# Exploring a minibinder's interface with a response regulatory domain

The starting design is a helical minibinder of 67 residues. It rests its second and third helices against the target, a response regulatory domain-containing protein from Candidatus Amesbacteria.

Starting design: MTKAERLARLKELKEMSQKFLIENLGNSLKRRRYIEAIGVADDLAENNASTKKVKKFAKYVDYIFEL

Target: MSEIEKAVIVLIEDDAENARKIRDILHQGGHAIIEELCWVATAMNAVDTFEELGVNVVLLDRDIFGGNIVDAGFISRTREFAPGVRIIGTAADPIEEVDVDLTKKGIEKLNEVITILLDKKG

Here is the predicted structure of the unmutated complex.
Amino acid sequence: MSEIEKAVIVLIEDDAENARKIRDILHQGGHAIIEELCWVATAMNAVDTFEELGVNVVLLDRDIFGGNIVDAGFISRTREFAPGVRIIGTAADPIEEVDVDLTKKGIEKLNEVITILLDKKG
Amino acid sequence: MTKAERLARLKELKEMSQKFLIENLGNSLKRRRYIEAIGVADDLAENNASTKKVKKFAKYVDYIFEL
């Protein structure tokens, strides 16, 4: 079993400028996003596919098309159905329940955080 | 924008997404993006979304179509 996991990233973001910036940052770090989702309904449904797709990182905004995805239960659903997924908060304001919270201001640290989150022993 | 203008814009964005979906049926990554965009357009129209939200969605559609 590998000591270092390859990042399999889902982005949940509905702002074009933010999404492009995040994509560019990840690309510079050698990462690609396998799914980009902008709507609460699709993001909530996508949780059911995370395990089969091998998703291990989700970049999570709060307010997207369809409403507040945290209030919709995205985080608790992910913990229940895909417990191996690490969630990084990328909203304008902190999200309490995520694994690491960067907010919009901290996205320059994405590649560092992804490495730390996926470079675990065991 | 008036309500009529917002609904017309959302219909336009939906039709654009439907066209791109048909043109890209063999690309599973792009297919989900276009299906989602169609759903968002319907949801925004059904909920009489604000001018700000319609314009935000239009920019997002441009982003996913790389326009």

On binder helix 2, R32 forms a salt bridge with target E35, and V40 touches target W39 and F65. Binder E36 lies along target L37, C38, W39 and T42, hydrogen bonding to T42 and to the backbone of C38 and W39.

On binder helix 3, K53, K56 and F57 gather around target F65, with K56 also pairing with target D14. Binder Y60 meets target D14 and C38, while binder Y63 lies against target A16, A19, R20 and R23 and hydrogen bonds to the target's own E36.

All structures and outcomes here are computed, and none is measured. Each variant is compared with the parent sequence, the best design up to that point.

## 1. R33->Y

If R33->Y is made, would you call the result a stronger or weaker binder?

Prediction: Much weaker. Binder R33 only grazes target E36, and the tyrosine finds no lasting partner. The binder shifts on the target, and its E36 loses contact with target L37. That wider disturbance may matter more than the faint original contact.

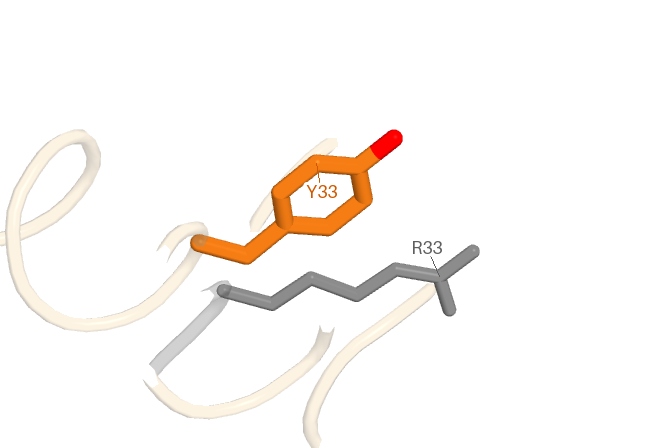
R33->Y, with the old binder laid onto the new pose and no target residue near enough to draw; close-ups show old side chains in gray, new ones in orange and target residues in blue. In every panel, a dashed line is a polar contact in that particular model; only those that persist from model to model count as bonds in the text.

## 2. L29->I

Would the L29->I variant bind the target better or worse than the parent sequence?

Prediction: About the same. Leucine brushes target I34 and E35, while isoleucine sits more firmly against E35. The two side chains are alike in size and hydrophobicity, which probably explains the tie. The parent keeps L29.

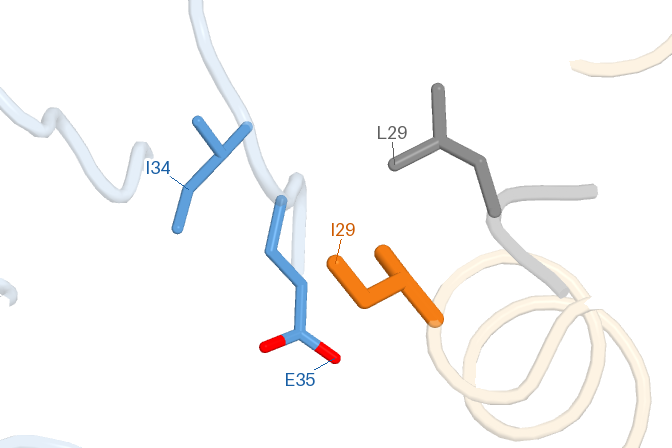
L29->I beside target I34 and E35.

## 3. F20->R

Does F20->R compromise binding relative to the parent sequence?

Prediction: No, it is an improvement, and F20->R is carried forward. This position is on binder helix 1, where neither side chain keeps in touch with the target. Elsewhere, binder E66 gains a salt bridge to target R20, and binder L67 settles against target R23. The benefit appears indirect, and the contacts do not establish its cause.

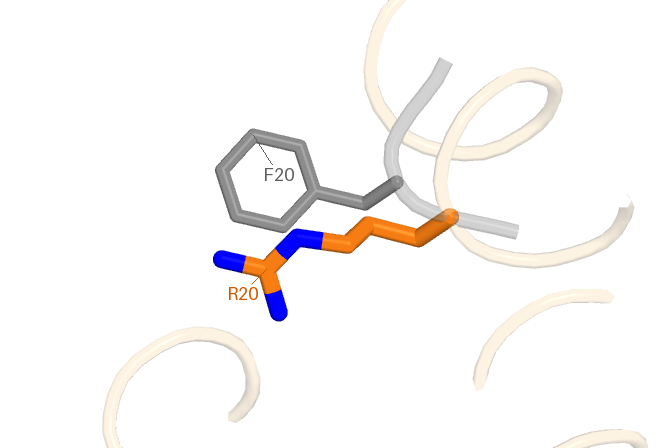
F20->R, with no target residue close enough to draw.

## 4. E36->G

Does E36->G render the binder less effective at binding the target?

Prediction: No, it is about equally effective. Glycine gives up the glutamate's hydrogen bonds to the target backbone and most of its packing, leaving faint contact with target W39 and T42. New contacts may compensate: binder L29, R32 and L67 reach target L53, L37 and E36, respectively. The parent retains its glutamate.

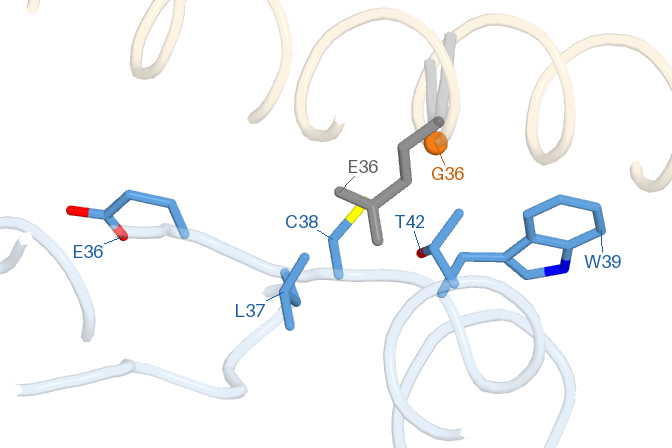
Binder E36->G with target E36, L37, C38, W39 and T42.

## 5. D43->Q and F57->M

Could you help me check whether the version with D43->Q and F57->M is a better binder than the parent sequence?

Prediction: No, it is a far poorer binder. Glutamine on helix 2 keeps the aspartate's contact with target W39. Methionine on helix 3 still meets target F65 and adds W39. However, binder K53, E66 and L67 lose their respective contacts with target F65, R20 and R23. A flexible chain may support the interface less well than an aromatic ring, but the effects of the two replacements cannot be separated.

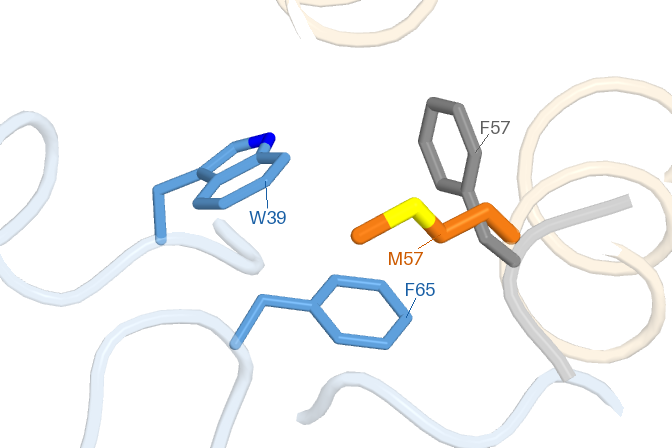
F57->M next to target W39 and F65.

## 6. R32->I

With R32->I, would you expect a stronger or weaker binder?

Prediction: Neither; it is comparable to before. In the parent, binder R32 pairs with target E35, lies against T42 and A46, and hydrogen bonds to T49. Isoleucine merely skims target E35 and L37. The arginine's contacts seem to bring little net benefit, perhaps because water competes for polar groups. The parent is unchanged.

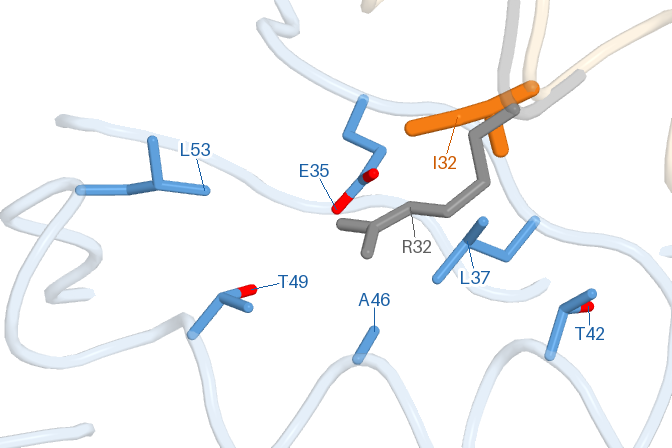
R32->I among target E35, L37, T42, A46, T49 and L53.

## 7. G39->D and Y60->H

Would the variant carrying G39->D and Y60->H bind better or worse than the parent sequence?

Prediction: Worse. Aspartate on helix 2 presses against target W39, which glycine hardly reaches. Histidine on helix 3 keeps the tyrosine's contacts with target D14 and C38, but binder K53 leaves target F65. Either a charge beside the tryptophan or a smaller ring at binder position 60 could be responsible.

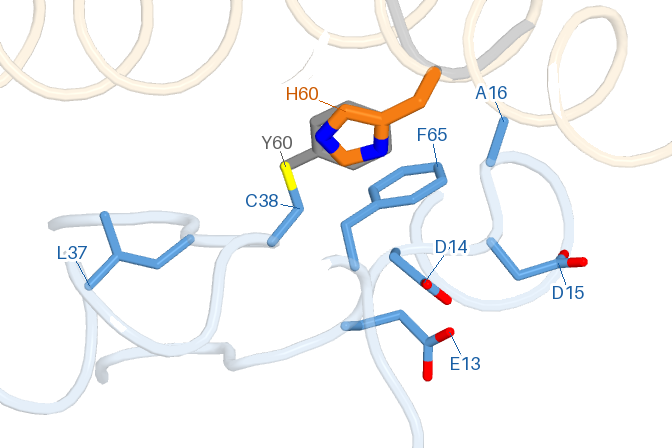
Y60->H with nearby target residues, including D14, C38 and F65.

## 8. E66->Q

Does E66->Q compromise binding compared with the parent sequence?

Prediction: No, it roughly matches it. Near the end of binder helix 3, neutral glutamine loses the salt bridge to target R20 and makes no stable contact in its place. This suggests that the bridge contributes little. E66 stays in the parent.

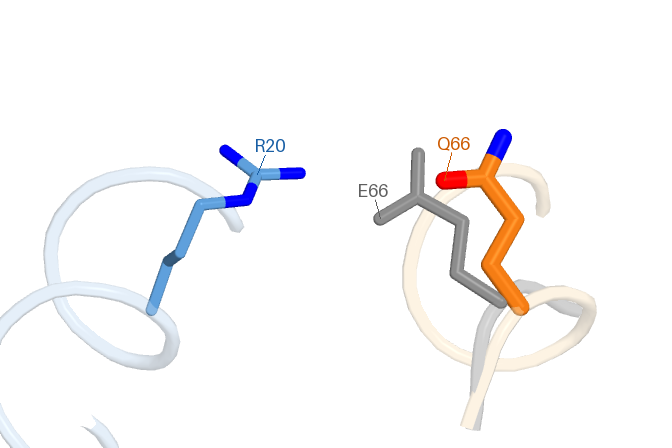
E66->Q near target R20.

## 9. E36->I and Y63->L

Do E36->I and Y63->L together make the binder less effective?

Prediction: Yes, far less effective. Isoleucine touches only target T42, and its side chain cannot hydrogen bond to the target backbone. Leucine keeps target A16 but loses A19, R20 and the tyrosine's hydrogen bond to target E36. Binder R32 also sheds contacts. Although binder K53 gains a salt bridge to target D14 and binder Y60 reaches target F65, shrinking two contact patches probably outweighs this. Neither replacement can be blamed alone.

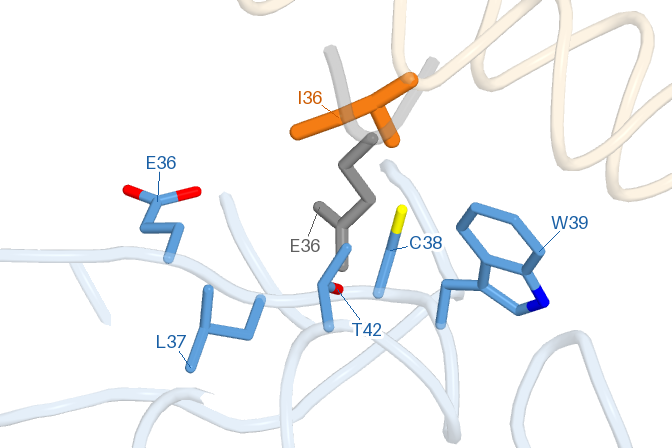
Binder E36->I with target E36, L37, C38, W39 and T42.

## 10. E66->D

I would be grateful for a second opinion: is the E66->D version a better binder than the parent sequence?

Prediction: No, they are on par. Aspartate keeps the negative charge but is shorter, and the salt bridge to target R20 disappears. Binder L29 picks up a contact with target L53. As with glutamine, the bridge looks dispensable, and the parent remains as it is.

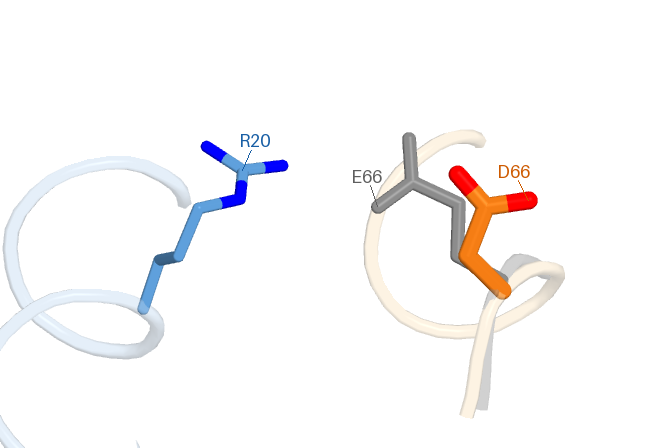
E66->D near target R20.

## 11. L29->N and V40->K

If L29->N and V40->K are both made, would you call the binder stronger or weaker?

Prediction: Much weaker. In the parent, binder L29 touches target E35, and binder V40 sits against target W39 and F65. The variant cannot be placed reliably on the target, so its contacts are unknown. A long, charged lysine plausibly suits those aromatic rings poorly, though the asparagine may contribute too.

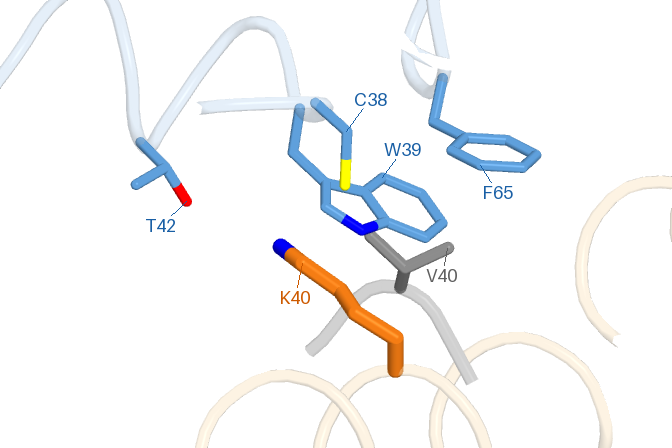
V40->K with target C38, W39, T42 and F65.

## 12. E36->F

Would the E36->F variant bind better or worse than the parent sequence?

Prediction: Worse. The ring still touches target L37 and T42 but loses the packing and backbone hydrogen bonds at C38 and W39. Binder R32 also lets go of target T42, A46 and T49. Since glycine is tolerated here, missing hydrogen bonds are unlikely to be the whole explanation. Bulk that offers no such bonds may be the problem.

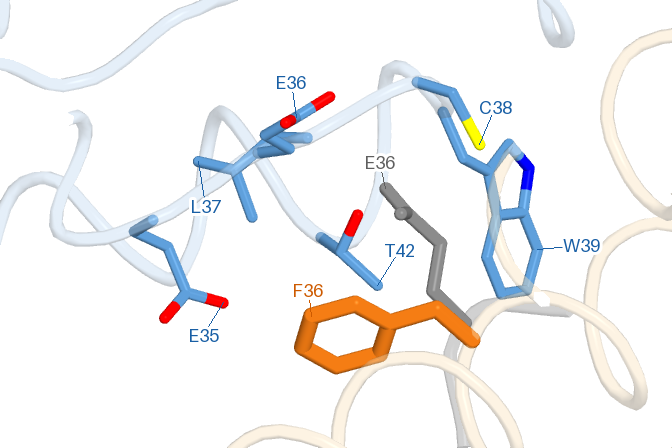
Binder E36->F with target E35, E36, L37, C38, W39 and T42.

## 13. K59->L

Does K59->L compromise binding relative to the parent sequence?

Prediction: Yes, it does. At this helix 3 position, both side chains make only glancing contact with target A16. The salt bridge from binder E66 to target R20 is lost, but other variants lose it without penalty. The contacts leave this result unexplained.

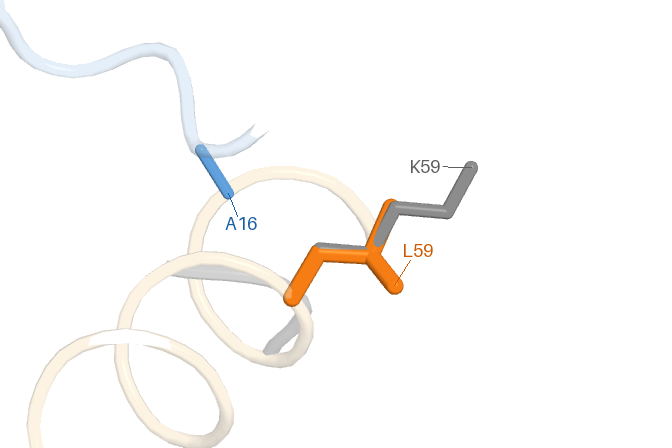
K59->L beside target A16.

## 14. F57->H

Does F57->H render the binder less effective?

Prediction: Yes, much less effective. Binder F57 lies against target F65 in the parent, whereas the histidine variant has no dependable bound arrangement. A smaller, more polar ring probably cannot sustain this hydrophobic packing. Made alone, this replacement points directly to the importance of position 57.

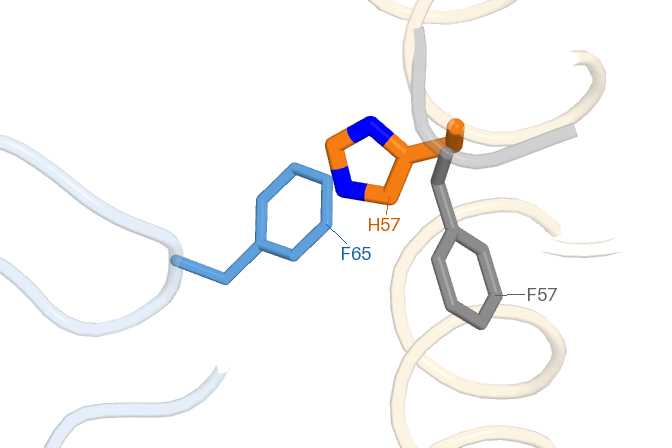
F57->H beside target F65.

## 15. L29->R and D43->F

Could you check this pair for me: do L29->R and D43->F give a better binder than the parent sequence?

Prediction: Yes, this is the better binder, and both replacements join F20->R in the parent. Arginine lies against target I34, where leucine meets E35. Phenylalanine keeps the aspartate's contact with target W39 and extends to G66. Binder R32 trades its contacts with target T42, A46 and T49 for packing against E35, while binder R33 comes close to the like-charged target R23. An aromatic ring plausibly suits the tryptophan better than a carboxylate does, but neither replacement is tested alone.

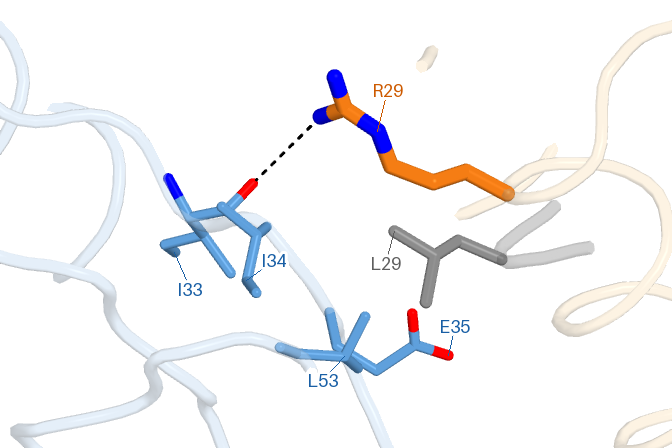
L29->R with target I33, I34, E35 and L53.

## 16. R32->K

If R32->K is made, is the result a stronger or weaker binder?

Prediction: Neither; it is comparable. Lysine preserves the salt bridge to target E35 without the arginine's packing against it. Together with the earlier isoleucine variant, this suggests a permissive position. The parent keeps R32.

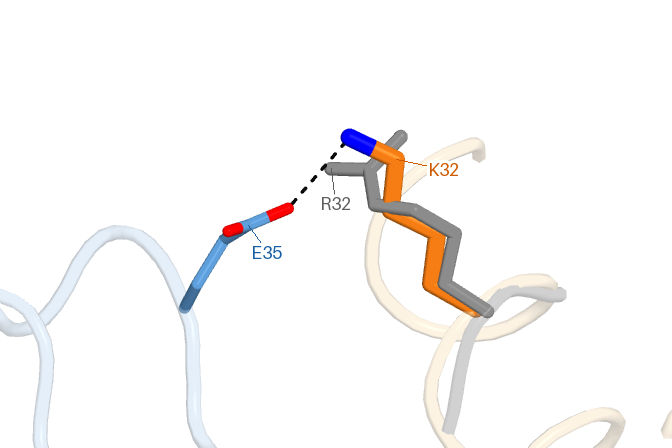
R32->K beside target E35.

## 17. E36->T

Would the E36->T variant bind the target better or worse than the parent sequence?

Prediction: Worse. Threonine touches target W39 and T42 but loses L37, C38 and the glutamate's hydrogen bonds. Binder L67 gains a contact with target E36. The short, branched side chain may be unable to reach the target backbone while also hindering the adjustments that glycine allows.

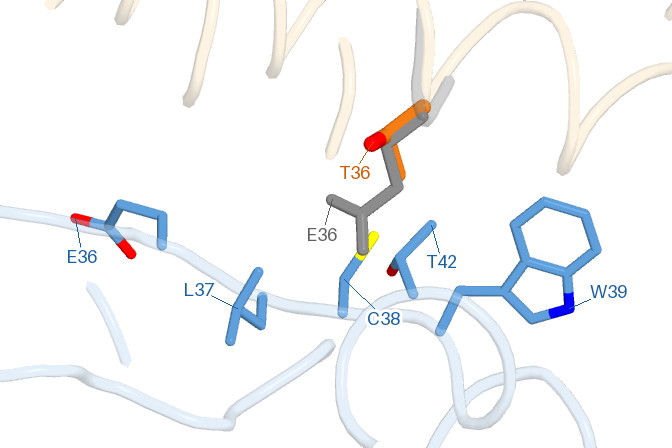
Binder E36->T with target E36, L37, C38, W39 and T42.

## 18. L44->F

Does L44->F compromise binding relative to the parent sequence?

Prediction: No, it about matches it. Both side chains reach target F65 from helix 2. Binder Y60 gains contact with that same ring as binder K53 loses it, so the packing seems to rearrange without net benefit. The parent keeps L44.

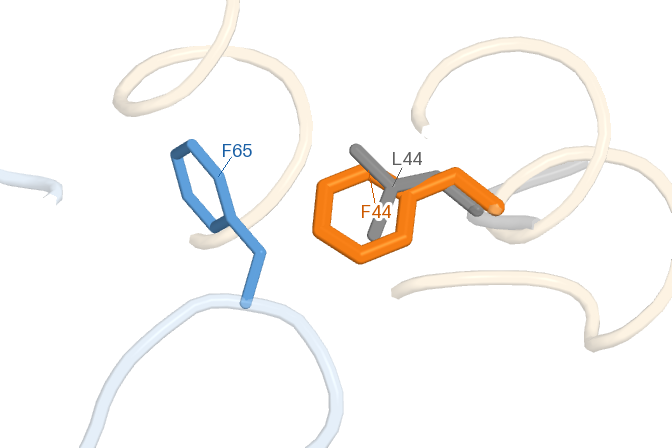
L44->F beside target F65.

## What does this target want from a binder?

The best design carries F20->R, L29->R and D43->F. It is predicted to bind far better than the starting design, and its interface is modelled with confidence.

Final design: MTKAERLARLKELKEMSQKRLIENLGNSRKRRRYIEAIGVADFLAENNASTKKVKKFAKYVDYIFEL

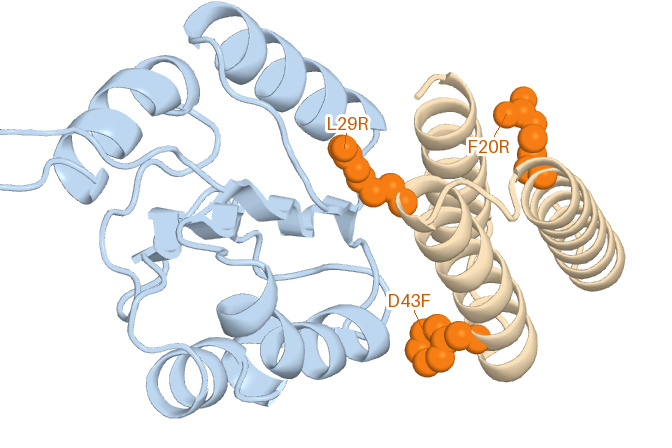
The whole final complex, with the target in pale blue, the binder in pale orange and side chains that differ from the start as orange spheres.

The predictions favor hydrophobic cover for target W39 and F65, supplied by binder V40, F43, L44 and F57. The clearest evidence is for phenylalanine at 57, while 44 accepts leucine or phenylalanine. They also favor glutamate at binder position 36 to hydrogen bond with the target backbone, although glycine is tolerated. Binder Y60 and Y63 appear worth keeping for their broad rings and the hydrogen bonding of Y63, but each is changed only in a pair. Binder K56 pairs with target D14 and remains untested.

Around this center, the predictions favor arginine at binder position 20, R29 together with F43, and keeping R33 and K59 over tyrosine and leucine, respectively. The salt bridges of binder R32 and E66 appear optional. The predictions argue against histidine at binder position 57 and phenylalanine or threonine at 36. Less certainly, since the evidence comes from paired replacements, they also discourage new charges at binder positions 39 and 40, next to the target's aromatic patch.